User: An aspartate lies on a strand of bacterial photoactive yellow protein, in the surface this nanobody is modelled against. What surrounds it?

Target: MKLNGPLPFADPALGARLPAVSAGTLDELDYGVVEMDSAGVVLRYNRTESNFSGLNAEQVVGRHFFRDVAPCSNNRRVAQRYEQSALDETIDYVFSLRMKPTPVTLRMLKLATAPTMYLLVQWP

Starting nanobody: QVQLQESGGGLVQAGGSLRLSCAASGSIGSIVAMGWYRQAPGKQREFVAISTRSGTYYAGSVKGRFTISRDNAKNTVYLQMNSLEPEDTAVYYCNVRGYYSDYWGQGTQVTVSA

In silico complex, binder last:
């Protein structure tokens, strides 16, 4: 297993690799990364997501993602999927952040043995 | 600018206990989470425990034996390790997460002999 190899959006092992990835490396990814605790509170919010969403990490980290940051995703297609003990699902979705509906691809990741879960966002 | 001081590691017999601590100092800003990871020789670093604003969380292999706690006034996180097994032998790393960066300690060795 490679410790410093590339982290493509579709990597099957991505959920196991992300917890140990540095903030600097997350910031260089070409997709958005939202890391949450199991209650949905944001722990990390990388530069790519910040650039596309228009929200900086200080506005987001420490807040509940689905309730407070992105209520457009507080539904059975996104937020409710995290109620499962494990999750790796990819869907097409429309984010309505800052009143600008934008088509994205979401990958939702949760490992049964991990304390954190992820929303990965591939922006157009 | 942020320094992490880890302590509490060492050699212990199986069934014994150790308490790790990690004090964060310097230009910390807001701390979002503090936690512990470990790495045995030849293996990947793995999650052990994390303390967040919403609670504490543990790897399945340590749940019920290890307890994480924090003293927010001192920016210090603790890991009480009970009922230690040889499989717990590893270097234990403190991790502190802020808004824009994360910090890792240098690691403290825990060795559990049969």

Advisor: That is target Asp37, which hydrogen-bonds to Thr52 and Ser54 in the nanobody's CDR2 loop, numbering each chain sequentially. In CDR3, nanobody Arg97 forms a salt bridge with target Glu35, while Tyr99 and Tyr100 rest on a target helix. All structures and binding outcomes here are computational estimates, and none has been measured.

User: Nanobody Ala33 has no steady contact, and Tyr99 lies against target Ala57, Glu58 and Val61. What does A33I+Y99R do to engagement?

Advisor: It probably weakens it, so the starting design remains our reference, the best so far. The variant cannot be placed reliably on the target, leaving either mutation a possible cause.

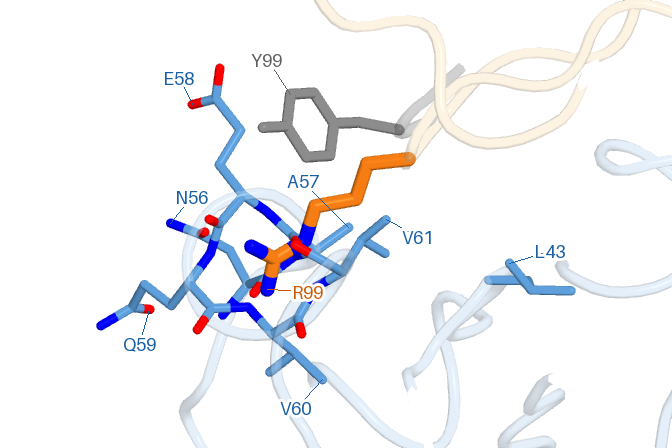
Y99R laid onto the earlier pose near target Ala57, Glu58 and Val61, with the old side chain gray, the new one orange and target residues blue. The close-ups each come from a single predicted structure, whose polar contacts are dashed; the text follows the consensus of the predictions, so the two can differ.

User: Does Y58V+Y99I undermine the reference? It replaces the same tyrosine, plus nanobody Tyr58, which has no regular partner.

Advisor: No, it is predicted to build on it, and becomes the reference. Ile99 keeps target Ala57 and Glu58 but lets go of Val61, while Val58 makes no steady contact. These contacts do not explain the gain.

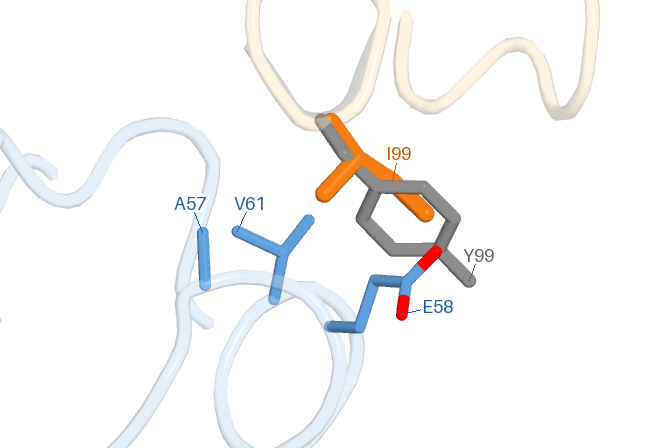
Y99I beside target Ala57, Glu58 and Val61.

User: Nanobody Thr52 hydrogen-bonds to target Asp37 and leans on Leu43. Is T52A an improvement?

Advisor: No, it is a predicted step backward. Alanine only grazes both residues. Nanobody Arg53 gains a hydrogen bond to the target Gly62 backbone, but that apparently cannot replace threonine's hydroxyl and methyl groups.

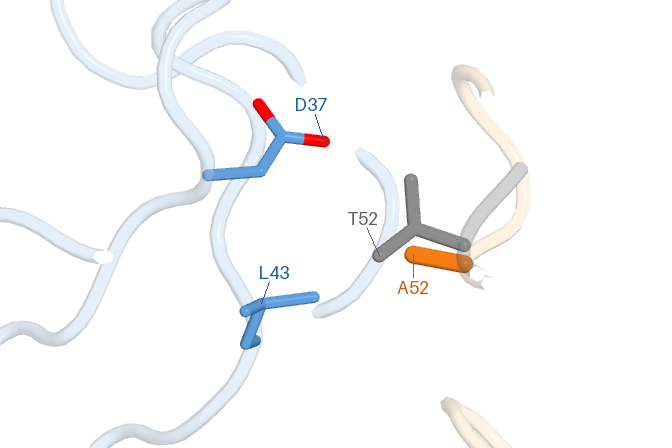
T52A beside target Asp37 and Leu43.

User: Nanobody Ser54 bonds to target Asp37. Nanobody Arg97 pairs with target Glu35, bonds to the Pro19 backbone and lies against the like-charged Arg44. What follows from S54K+R97Y?

Advisor: Probably much weaker engagement, with no dependable pose. Tyrosine cannot form the salt bridge, and lysine may be too long for serine's place, but their effects cannot be separated.

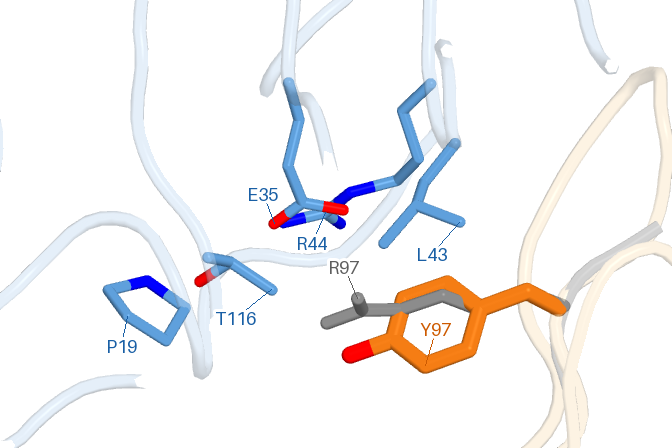
R97Y laid onto the earlier pose near target Pro19, Glu35 and Arg44.

User: Does S54N+I99T undermine what those positions do at target Asp37 and at Ala57 and Glu58, respectively?

Advisor: Yes, predicted binding suffers. Yet Asn54 keeps the hydrogen bond and Thr99 touches the same pair, so the contacts offer no clear reason.

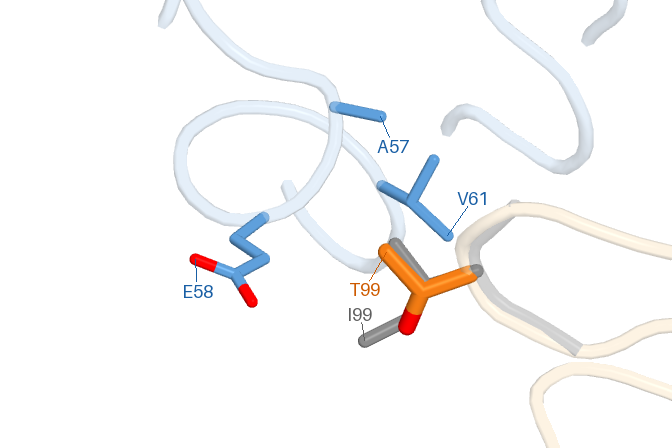
I99T beside target Ala57, Glu58 and Val61.

User: Starting from those same serine and isoleucine contacts, is S54L+I99R an improvement?

Advisor: No, it is computed to be a large step backward, and no convincing placement emerges. Leucine's side chain cannot hydrogen-bond to target Asp37, which may contribute, as may the long, charged arginine.

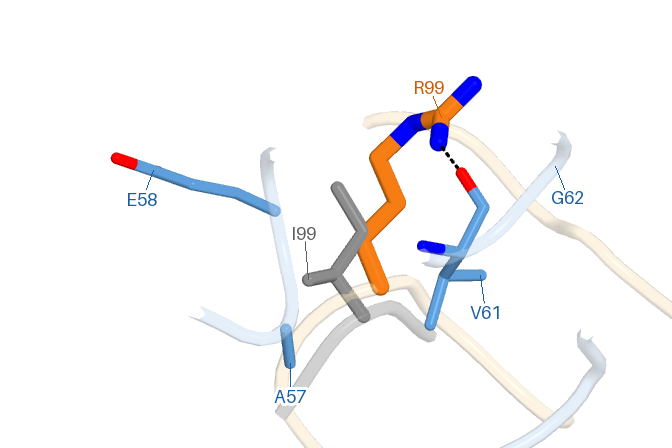
I99R near target Ala57, Glu58, Val61 and Gly62.

User: Nanobody Ala59 only brushes target Thr113. What should A59H do?

Advisor: It probably strengthens engagement, and this design becomes the reference. His59 settles against target Thr113, and nanobody Arg53 gains a hydrogen bond to the target Gly62 backbone. The ring likely spans a gap that a methyl group leaves open.

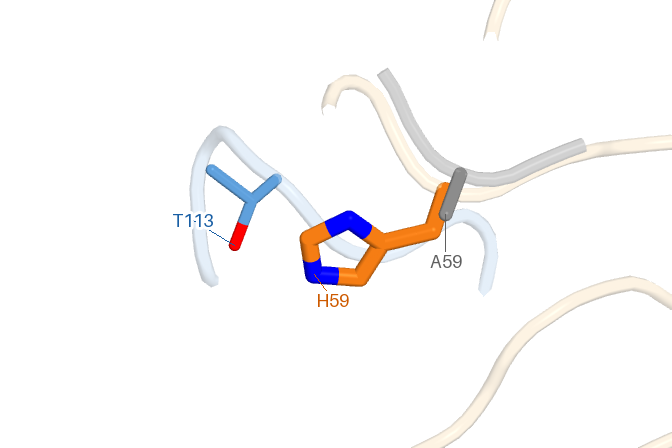
A59H beside target Thr113.

User: Nanobody Arg53 now holds target Gly62, while nanobody Ile99 still meets target Ala57 and Glu58. Does R53E+I99Y undermine that?

Advisor: Yes, severely, by prediction. Glu53 loses steady contact, although Tyr99 reaches target Val61 again. Glutamate cannot donate a hydrogen bond as arginine does, a plausible cost, but the tyrosine may share the blame.

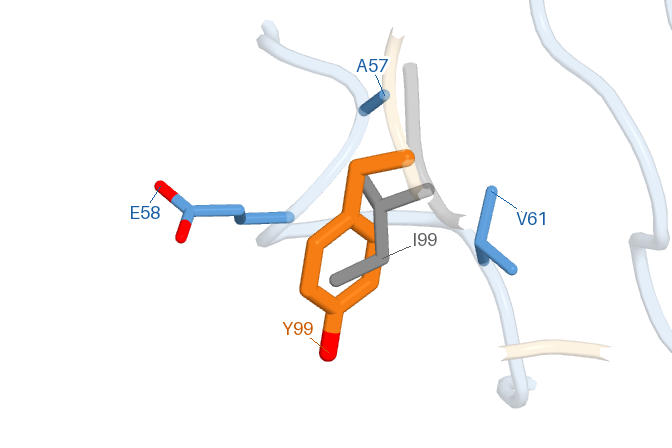
I99Y beside target Ala57, Glu58 and Val61.

User: Nanobody Ala33 grazes target Leu43, and Ser54 bonds to target Asp37. Is A33G+S54N an improvement?

Advisor: No, it is an expected step backward. Gly33 loses touch, and Asn54 shifts to target Val41. Nanobody Tyr57 gains a bond to target Asp37, but nanobody Thr52 and Arg53 lose their hydrogen bonds, and Val32 leaves target Leu43. The rearranged network seems a poorer fit.

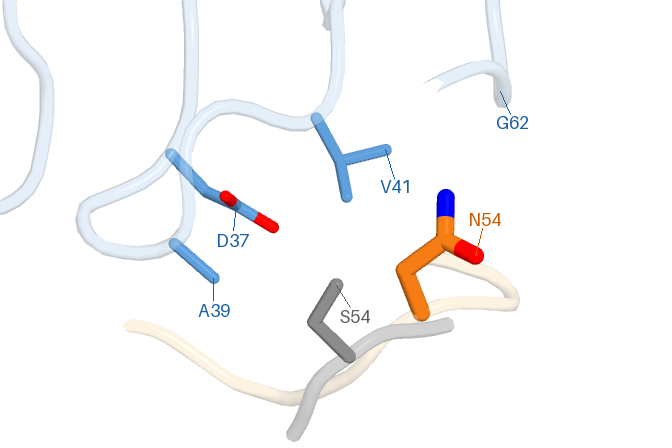
S54N among target Asp37, Ala39, Val41 and Gly62.

User: What about A33G alone, removing just the methyl near target Leu43?

Advisor: Probably weaker engagement. Only that faint contact disappears, so glycine's flexibility may also matter. The wider rearrangement is absent, suggesting that it needs S54N.

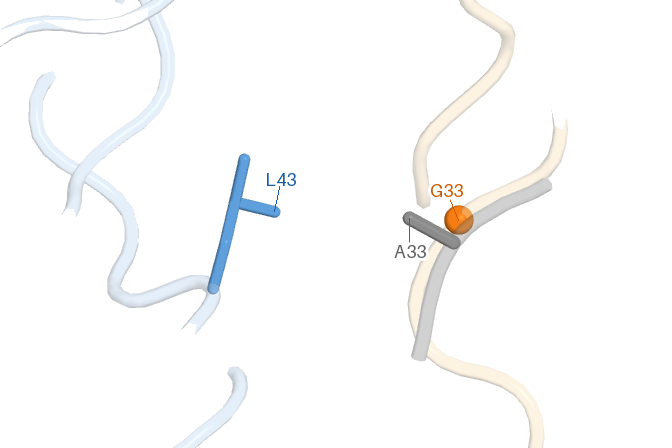
A33G beside target Leu43.

User: Nanobody Val32 touches target Leu43 and Val61, and Tyr100 covers target Ala57 and Glu58. Does V32N+Y100R undermine the reference?

Advisor: No, it is predicted to keep pace, and the reference stays. Asn32 bonds to the target Leu43 backbone, Arg100 adds a salt bridge with target Glu58, and both Asn32 and Ile99 touch target Val61. The cost of stripping water from polar groups may cancel the new bonds.

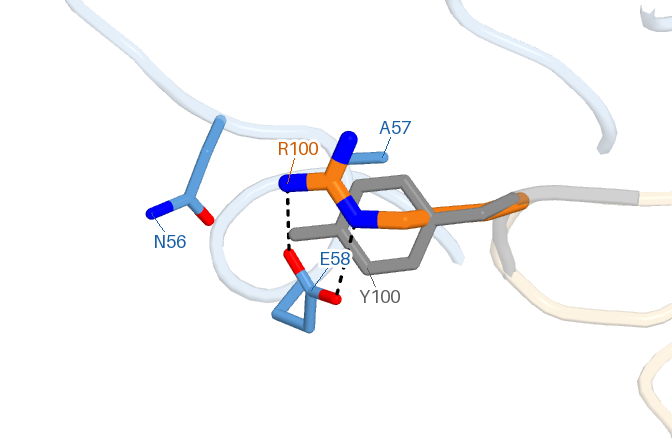
Y100R beside target Asn56, Ala57 and Glu58.

User: Nanobody Ile50 sits against target Pro115. Is I50V an improvement?

Advisor: No, the prediction is a step backward. Val50 still meets the proline, and nanobody Ile99 picks up target Val61. The shorter side chain perhaps fills the space by the proline ring less snugly.

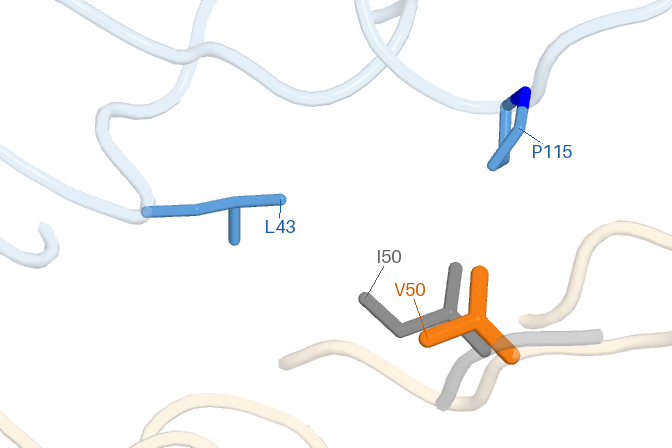
I50V near target Leu43 and Pro115.

User: What is the consequence of S54W+I99S, replacing the serine at target Asp37 and the isoleucine at target Ala57 and Glu58?

Advisor: Probably far weaker engagement. The nanobody adopts another pose, in which neither new residue holds a steady contact. Tryptophan may crowd the aspartate, while serine offers the helix little nonpolar surface.

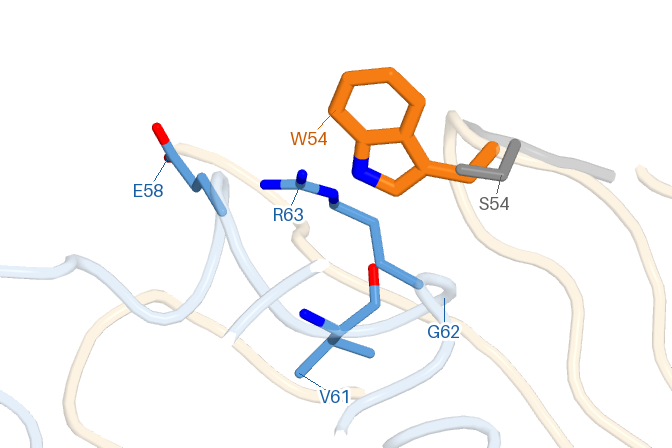
S54W, with the earlier nanobody laid onto the variant's pose, near target Glu58, Val61, Gly62 and Arg63.

User: Nanobody Ala33 skims target Leu43, and His59 rests on target Thr113. Does A33V+H59Y undermine the fit?

Advisor: No, it is expected to keep pace, and is not carried forward. Val33 contacts target Leu43 more fully, Tyr59 keeps target Thr113, and Ile99 adds target Val61. Nanobody Arg53 loses its hydrogen bond, so gains and losses may balance.

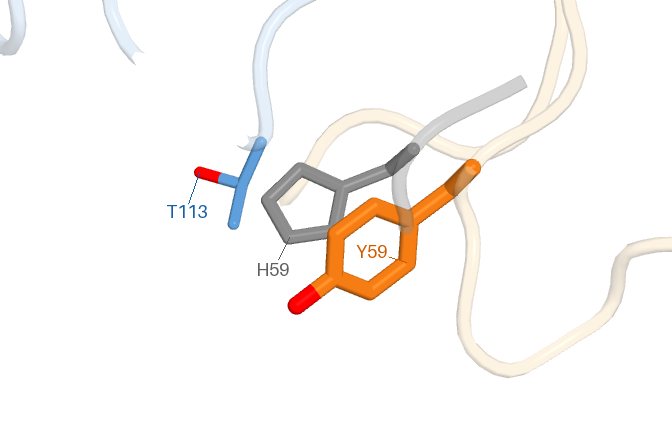
H59Y beside target Thr113.

User: Nanobody Thr56 has no steady partner, and Ile99 lies on target Ala57 and Glu58. Is T56N+I99P an improvement?

Advisor: Yes, a predicted improvement, and the new reference. Asn56 also lacks a partner, and Pro99 keeps the same pair. Elsewhere, nanobody Phe47, Thr52 and His59 gain packing against target Pro19, Asp37 and Pro115, respectively, while Val32 leaves target Leu43 and Arg97 loses its bond to target Pro19. Proline may stiffen CDR3 and adjust the seating, though neither mutation is tested alone.

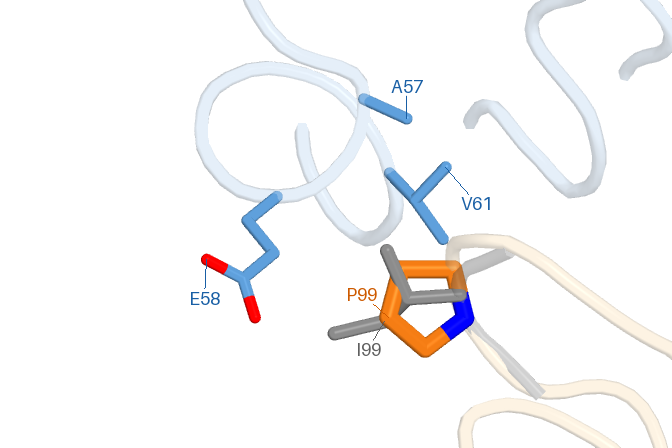
I99P beside target Ala57, Glu58 and Val61.

User: Nanobody His59 now spans target Thr113 and Pro115. What does H59S do?

Advisor: It probably weakens engagement. Serine scarcely reaches either residue, and nanobody Arg53 parts from target Gly62. As with alanine, a small side chain seems to leave this loop poorly covered.

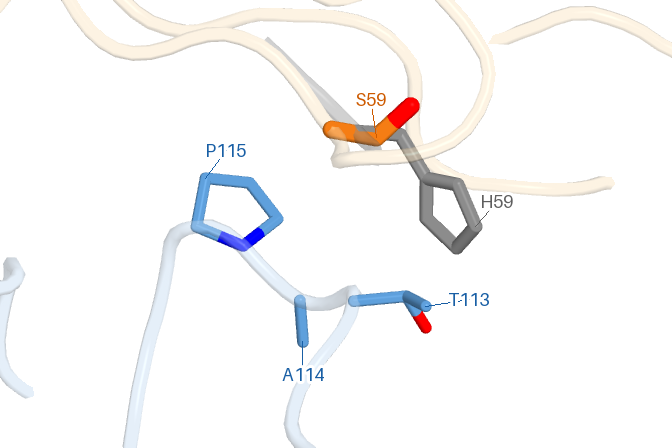
H59S beside target Thr113, Ala114 and Pro115.

User: Does R53Y+P99Y undermine the reference, where the arginine bonds to target Gly62 and the proline meets target Ala57 and Glu58?

Advisor: Yes, it is predicted to. Tyr53 touches the glycine without a hydrogen bond, and Tyr99 adds target Val61. Nanobody Tyr37 and Asp102 gain contacts, but Phe47 leaves target Pro19 and Thr116, and Thr52 loses packing against target Asp37. The losses apparently outweigh the gains.

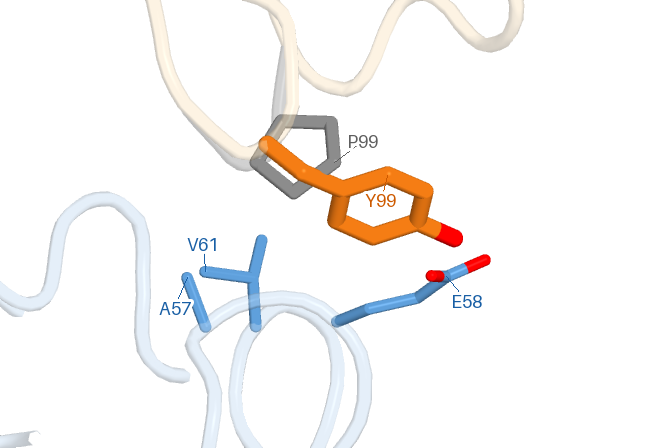
P99Y beside target Ala57, Glu58 and Val61.

User: Nanobody Val58 lightly brushes target Thr113 and Pro115. Is V58Y an improvement?

Advisor: No, it is a large predicted step backward. Tyr58 grazes only target Pro115, nanobody His59 loses its packing there, and Asp102 gains target Ala23. The effect is probably indirect, with the bulky ring disturbing its neighbors. This suggests Y58V contributes to the earlier gain from Y58V+Y99I.

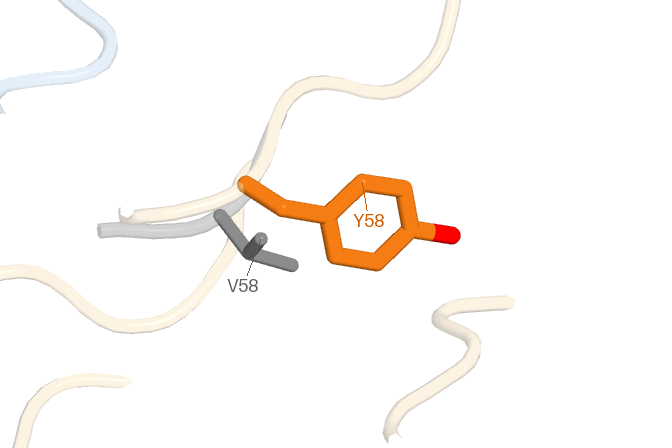
V58Y, with no target residue near enough to draw.

User: Which design is best overall?

Advisor: The one carrying T56N+Y58V+A59H+Y99P. It is predicted to bind far better than the start, with moderate confidence in its modelled interface.

Final nanobody: QVQLQESGGGLVQAGGSLRLSCAASGSIGSIVAMGWYRQAPGKQREFVAISTRSGNYVHGSVKGRFTISRDNAKNTVYLQMNSLEPEDTAVYYCNVRGPYSDYWGQGTQVTVSA

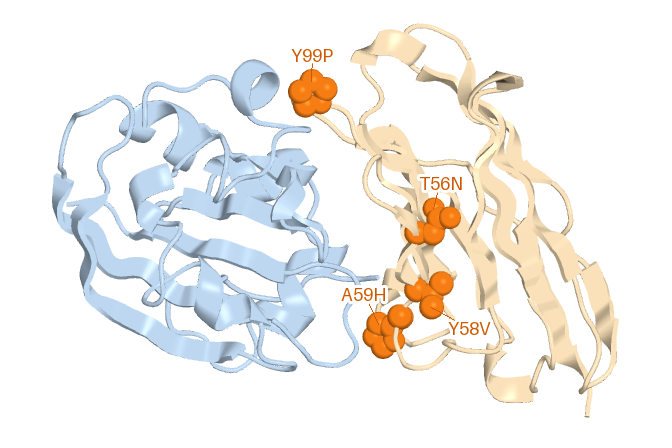
The final complex, with the target pale blue, the nanobody pale orange and side chains that differ from the start as orange spheres.

User: What does this target want from a binder?

Advisor: The predictions favor small hydrogen-bond donors facing target Asp37, supplied by nanobody Thr52 and Ser54. Around target Thr113 and Pro115, they favor nanobody Ile50 and a ring such as histidine at 59, with compact valine beside it at 58. The best design also keeps nanobody Arg53 at the target Gly62 backbone, Arg97 at target Glu35, and Pro99 and Tyr100 against target Ala57 and Glu58, though no single mutation isolates those roles.

They disfavor trimming nanobody positions 33, 50, 52 or 59, and especially restoring tyrosine at 58. Every design that enlarges Ser54, replaces Arg53 or Arg97, or puts arginine, serine or threonine at 99 also fares worse, always with a second mutation present. Extra contacts alone do not ensure better predicted binding, so avoid adding them at the expense of the CDR2 hydrogen bonds and packing.